A helical surface rich in carboxylates is a demanding thing to recognize. Its acidic groups give up water reluctantly, and the nonpolar patches among them are bordered by arginine and lysine, so a binder has to match shape and charge together. Such a surface is found on the target here, a nucleoside-diphosphate sugar epimerase from Paenibacillus (possibly one domain of it), and the binder is a nanobody. All structures and binding effects described are model predictions, and experiments might show otherwise.

Target sequence: MNNLQSKYETLLEEERLLADKIESCEECVEAILDYIAKKADTIHVLTAEEIVSAVHAIGKDLQTELLHVKLERSIVSNKLSGVL

Starting nanobody, numbered sequentially along the chain: DVQLVESGGGLVQPGGSLRLSCAASGFTFSRYAVGWFRQAPGKEREFIGAIVGIGGNIYYADSEQGRFTISRDNSKNTLYLQMNSLRPEDTAVYYCAKTSPMLQFWDDANLIRYWGQGTLVTVSS

Predicted complex (target, then binder):
Amino acid sequence: MNNLQSKYETLLEEERLLADKIESCEECVEAILDYIAKKADTIHVLTAEEIVSAVHAIGKDLQTELLHVKLERSIVSNKLSGVL
Amino acid sequence: DVQLVESGGGLVQPGGSLRLSCAASGFTFSRYAVGWFRQAPGKEREFIGAIVGIGGNIYYADSEQGRFTISRDNSKNTLYLQMNSLRPEDTAVYYCAKTSPMLQFWDDANLIRYWGQGTLVTVSS
């Protein structure tokens, strides 16, 4: 029971950390888009699109990881409540 | 610096109505998901609803149907919650939250980083 409760708490913290990383990706995308808008006449557009796509891909991978962690926590939660 | 300031809470009789406001600053309001949660004494924060994405789609908790309406005014950076047909069980502290559209779990309070201070709504005779 203490080991299972400890695993539950660890998974919650992992979810919070992943959410923080995803939020950072969003903030970076916003900053890049603002920069692109200011420099539209002088920036190489294809390169700017590649940069935004790379940050979006990082965020997408983090979202997938978060889904896996949430699933594992749900399984642990059900064992703690005796449903499984 | 992200700031969310709720207002409009107070005492209201059962069956009454109340409109809450959340003034937002420190981020591009129209680009982020923003939403309402509430916390009754001794309970966890409960999702009410959110406006997500640039298109402004509104999602309500399955348990909150027909009585509450969420809206926003991007020109004022303000999120609103119109509450009608209030009941004593609606008594709670109401919180505004900023979430990321990229997160896709904008209804999970554990994942939300940015909160207002809350405004108390009391529904009592």

The starting design, the first baseline, relies mainly on CDR3. Its M102, L103, F105 and L111 cover target residues including A19, I22, C25, L66 and L67, while its K98 and D108 pair with target E23 and K70. From CDR1, R31 and Y32 rest against target E30.

The first step combines P101T and N110S in CDR3 and is predicted to destabilize the complex. P101 only grazes target E26, whereas N110 lies against target L12 and hydrogen-bonds to R16. Serine may be too short to do the same, but the variant has no reliable pose, and neither substitution is kept.

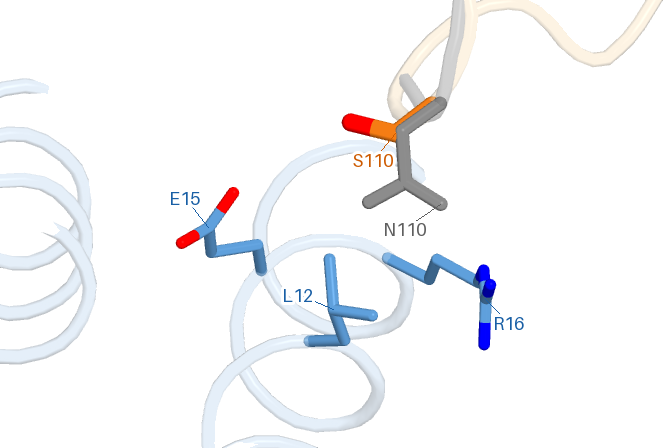
N110S, overlaid on the earlier pose near target L12, E15 and R16, with the old side chain gray, the new one orange and target residues blue. Only one of the repeated predictions is pictured each time, with dashes for its possible hydrogen bonds; the description keeps to bonds found in a majority of the models.

L111H with Y114L is predicted to destabilize the complex as well. In the baseline, L111 covers target E15 and A19, and Y114 rests on E23 while hydrogen-bonding to E27. The variant cannot be placed with confidence, though histidine is a more polar neighbor for alanine, and leucine has no hydroxyl to offer a carboxylate.

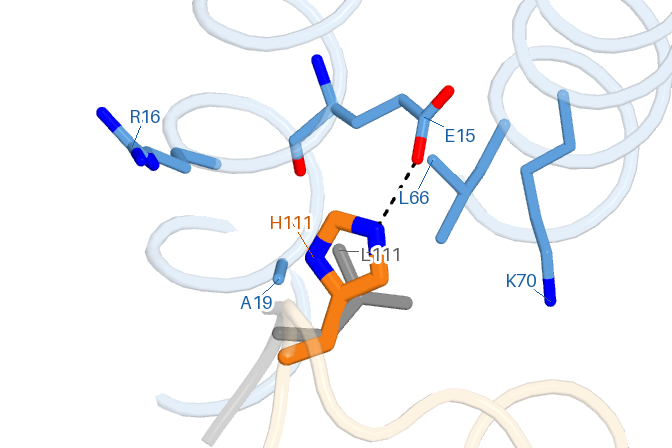
L111H beside target E15, R16 and A19.

Pairing P101K with F105L is also predicted to be destabilizing. F105 lies across target L66, L67 and K70, and P101 may restrain the loop near target E26. Altered packing or a looser backbone could be responsible; without a dependable structure, the two cannot be separated.

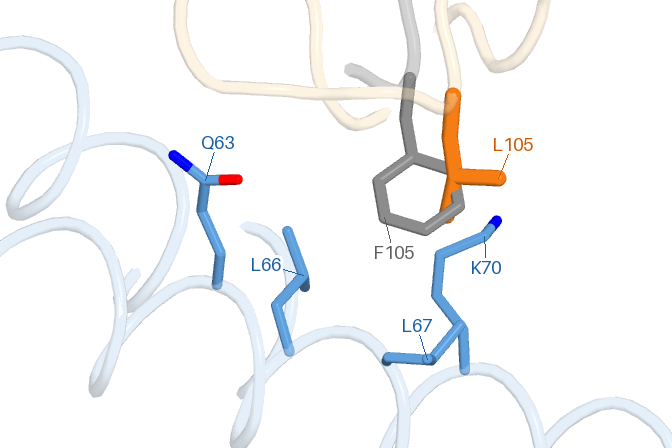
F105L with target Q63, L66, L67 and K70.

For Y32T with D108E, the prediction is again a less stable complex, so the starting design stands. Threonine removes a ring that covers target E26 and E30. Glutamate lengthens an acid poised between the attraction of target K70 and the repulsion of E15. Where either new side chain settles is uncertain.

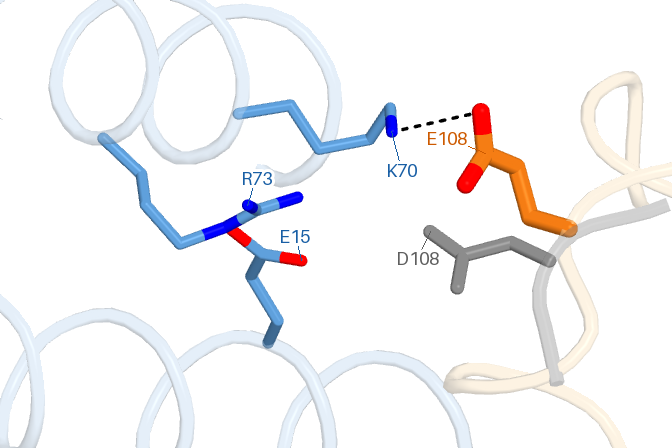
D108E among target E15, K70 and R73.

G55E with F105W is predicted to stabilize the complex, and both enter the baseline. E55, in CDR2, makes no lasting target contact, while the larger ring of W105 covers the same target L66, L67 and K70 as phenylalanine did. Binder S100 also gains packing and a backbone hydrogen bond with target E23. The loop may be seated better, but neither substitution can claim the gain alone.

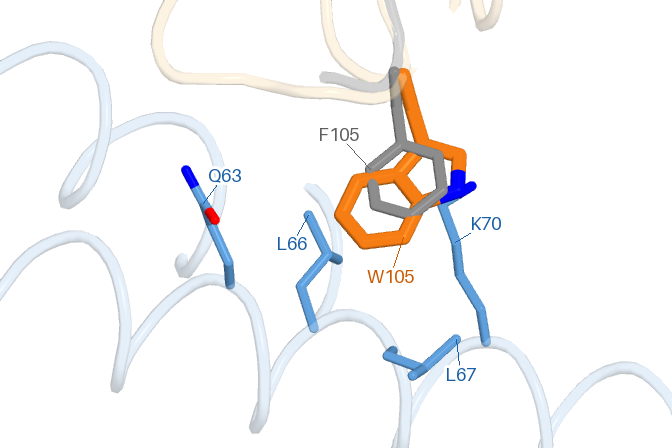
F105W against target Q63, L66, L67 and K70.

Together, Y32F and R113Y are predicted to destabilize the complex greatly. The first removes the hydroxyl that now bonds to target E30, and the second removes the CDR3 charge that pairs with target D20. No trustworthy pose emerges, but depriving both acids of their partners is a plausible cause.

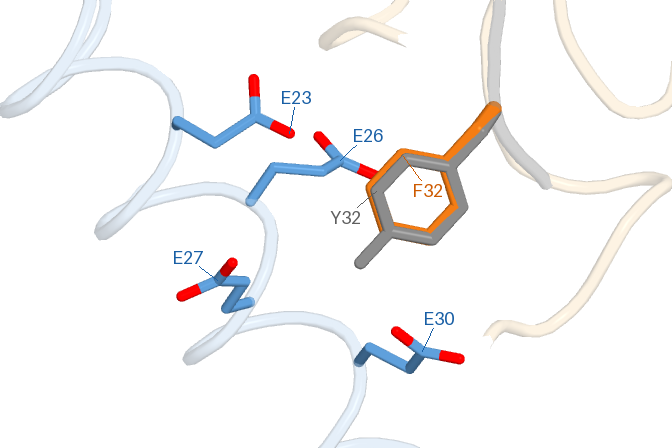
Y32F, overlaid on the earlier pose, near target E26 and E30.

On its own, M102W is predicted to stabilize the complex and is carried forward. Methionine touches target C25, E26 and H56; tryptophan keeps these and extends to I22, V29 and G59, preserving the backbone hydrogen bond to Q63. The broad indole probably fills the space between the target helices more completely. Nearby, binder R31 gains a salt bridge to target E30 and binder S100 trades its hydrogen bond to E23 for one to E26, while binder K98 loses its pairing with E23.

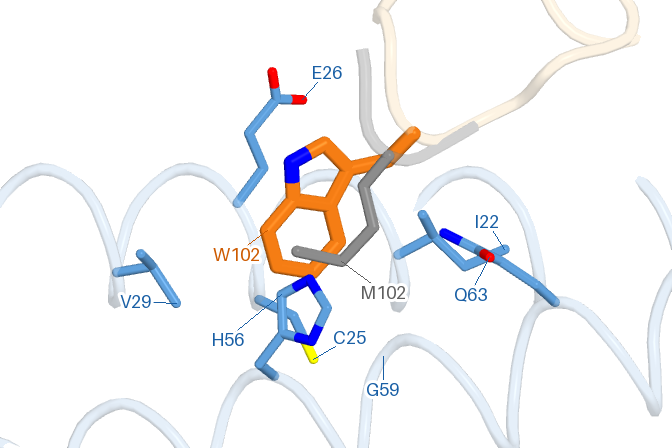
M102W amid target I22, C25, E26, V29, H56 and G59.

R31N with D108L is predicted to destabilize the complex severely. Baseline R31 forms salt bridges with target E30 and D34, as D108 does with target K70. Neutral replacements cannot supply these attractions at opposite ends of the site, which may explain the loss, although the variant's geometry is unresolved.

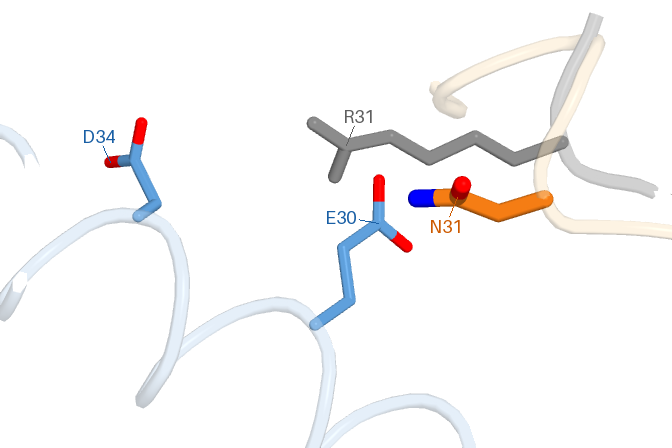
R31N near target E30 and D34.

The next step, T99Q with P101L, is predicted to stabilize the complex and becomes the baseline. Binder position 99 has no persistent contact before or after. L101, however, makes a backbone hydrogen bond to target E26, plausibly because replacing proline frees an amide NH. Binder K98 regains target E23, and binder Y114 recovers its contacts with E23 and E27, so the benefit may be spread along the loop.

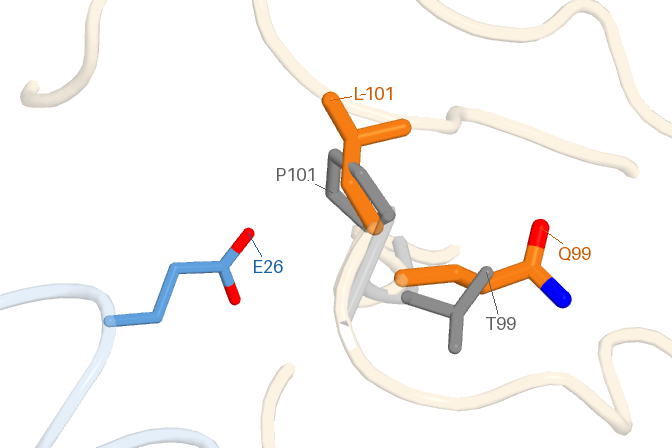
P101L and T99Q with target E26.

S100D alone is predicted to destabilize the complex sharply. Serine hydrogen-bonds to target E26, whereas aspartate presses a negative charge against both E23 and E26. Binder Y114 also loses its bond to target E27. Repulsion is the likely cause, since a hydrogen-bond donor has become another carboxylate in an acidic cluster.

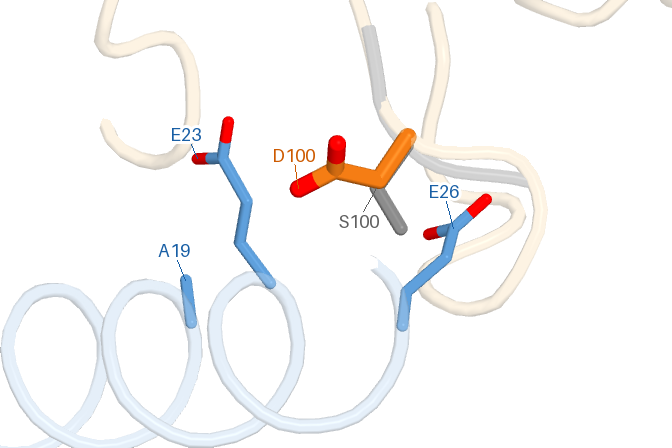
S100D beside target A19, E23 and E26.

V52I with W105F leaves predicted stability about the same, and the baseline is retained. Position 52, in CDR2, makes no sustained contact in either form. F105 still covers target L66 and K70 but gives up L67, and binder D108 loses a salt bridge to target R73. Those contacts appear dispensable here.

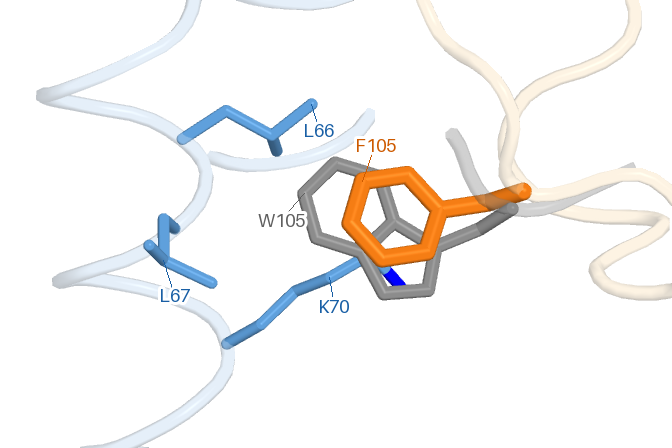
W105F with target L66, L67 and K70.

When W105F is combined with L101P, the pair is predicted to destabilize the complex. F105 again lets go of target L67. Proline touches target E26 but loses the backbone hydrogen bond, and binder Y114 no longer bonds to E27. Since W105F was tolerated in the preceding step, proline is the likelier culprit.

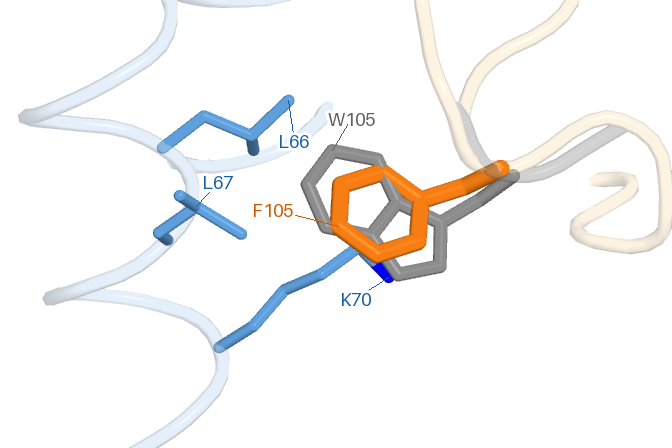
W105F alongside target L66, L67 and K70.

The single substitution L111V is predicted to destabilize the complex. Both side chains touch target E15 and A19, so the contacts alone do not explain the difference. The shorter, β-branched valine may fit that surface less closely.

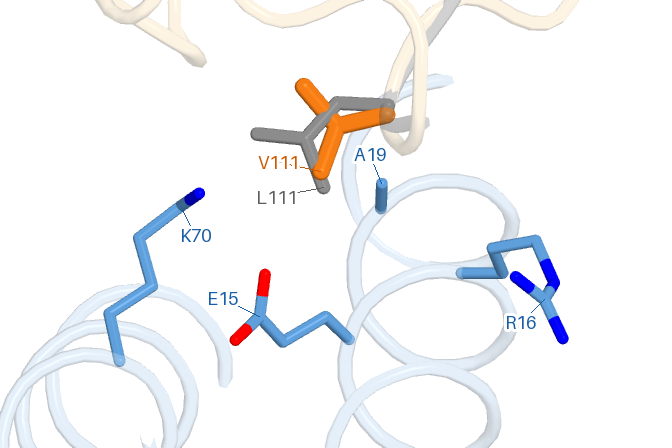
L111V near target E15, R16, A19 and K70.

A large destabilization is predicted for N110D with R113Y. D110 exchanges hydrogen bonds to target R16 and the L12 backbone for a salt bridge with R16 and packing on L12. Y113 hydrogen-bonds to target D20 and the R16 backbone, but forfeits arginine's salt bridges with D20 and E27. Both steps containing R113Y fare very poorly, suggesting that the positive charge matters, though neither isolates it.

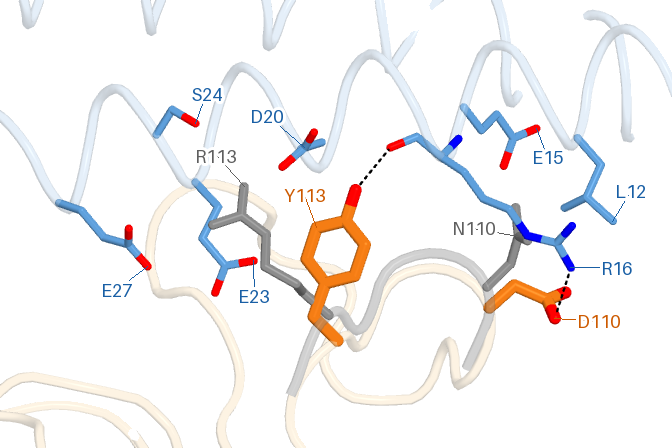
R113Y and N110D with target L12, R16, D20, E23 and E27.

W102Y is predicted to destabilize the complex. Tyrosine retains target I22 and E26 but loses C25, V29, H56 and G59, along with the backbone bond to Q63. An aromatic ring as such seems insufficient; the size and shape of the indole probably make the fit.

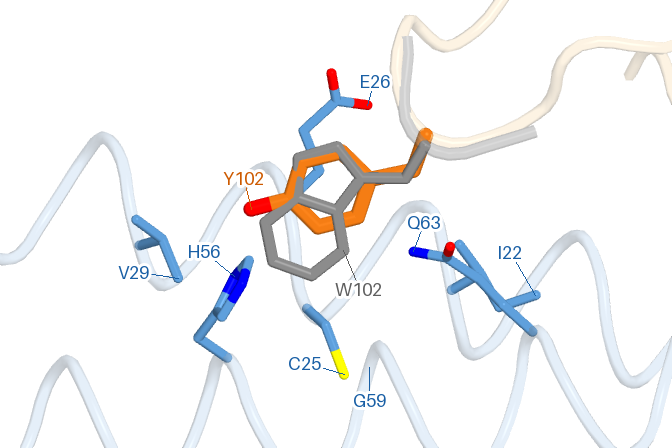
W102Y amid target I22, C25, E26, V29, H56, G59 and Q63.

With Y32N and W105V, predicted stability is essentially unchanged, and neither is adopted. N32 merely brushes target E30, and V105 has no steady hold on the L66 patch. Binder W102 and D108 also lose their links to target Q63 and R73. The contacts do not explain why so much can go, but the result argues that neither replaced ring is essential.

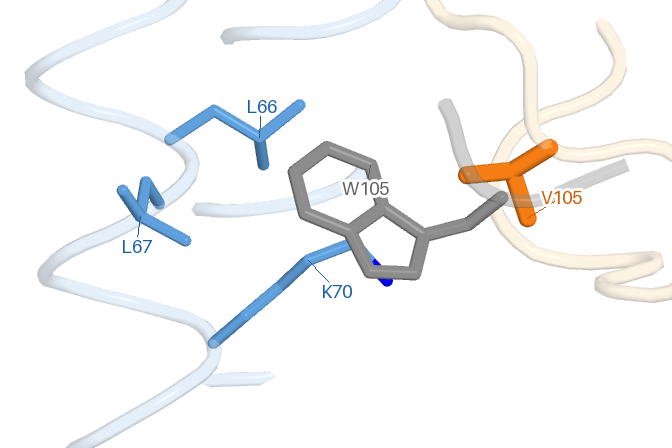
W105V beside target L66, L67 and K70.

Q104P is predicted to stabilize the complex and is kept. Neither glutamine nor proline contacts the target consistently at this stage, and binder W105 even loses target L67, so no new interaction accounts for the gain. Proline may instead restrict CDR3 to a shape suited to the site.

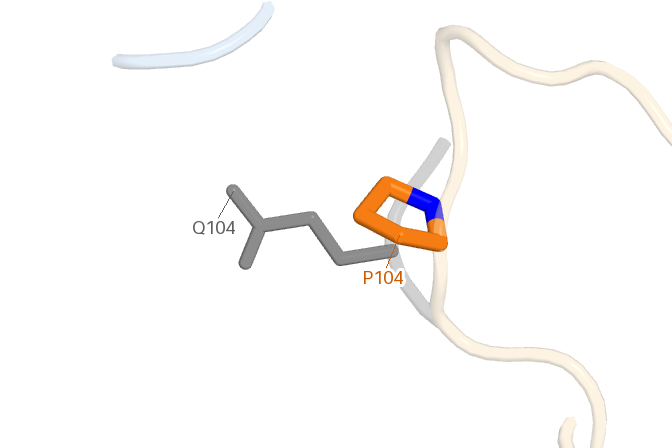
Q104P, with no target residue close enough to be drawn.

The best design carries G55E, T99Q, P101L, M102W, Q104P and F105W, and its complex, modelled with confidence, is predicted to be far more stable than the starting one.

Final sequence: DVQLVESGGGLVQPGGSLRLSCAASGFTFSRYAVGWFRQAPGKEREFIGAIVGIEGNIYYADSEQGRFTISRDNSKNTLYLQMNSLRPEDTAVYYCAKQSLWLPWWDDANLIRYWGQGTLVTVSS

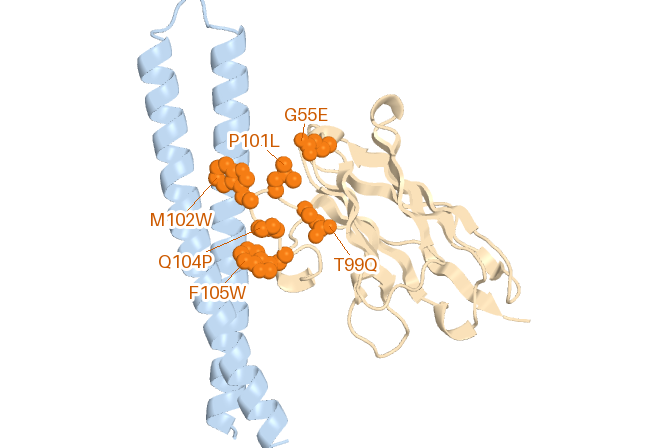
The whole final complex, with the target pale blue, the binder pale orange and side chains that differ from the start as orange spheres.

For this target, the predictions favor a nonpolar CDR3 core surrounded by partners for the acids. Tryptophan at binder position 102 spans the surface from target I22 to H56, with binder L103 and L111 covering A19. Serine at 100 and a free backbone NH at 101 suit target E26, while proline is favored at 104, away from direct contact. Around the core, binder R31, K98 and R113 meet target E30, E23 and D20, binder Y114 bonds to E27, and binder D108 pairs with K70, although their individual contributions are not isolated.

Binder positions 32 and 105 appear more forgiving. The predictions argue most directly against an acid at 100, tyrosine at 102 and valine at 111, and, from paired substitutions, against proline at 101 or stripping the charges from the rim.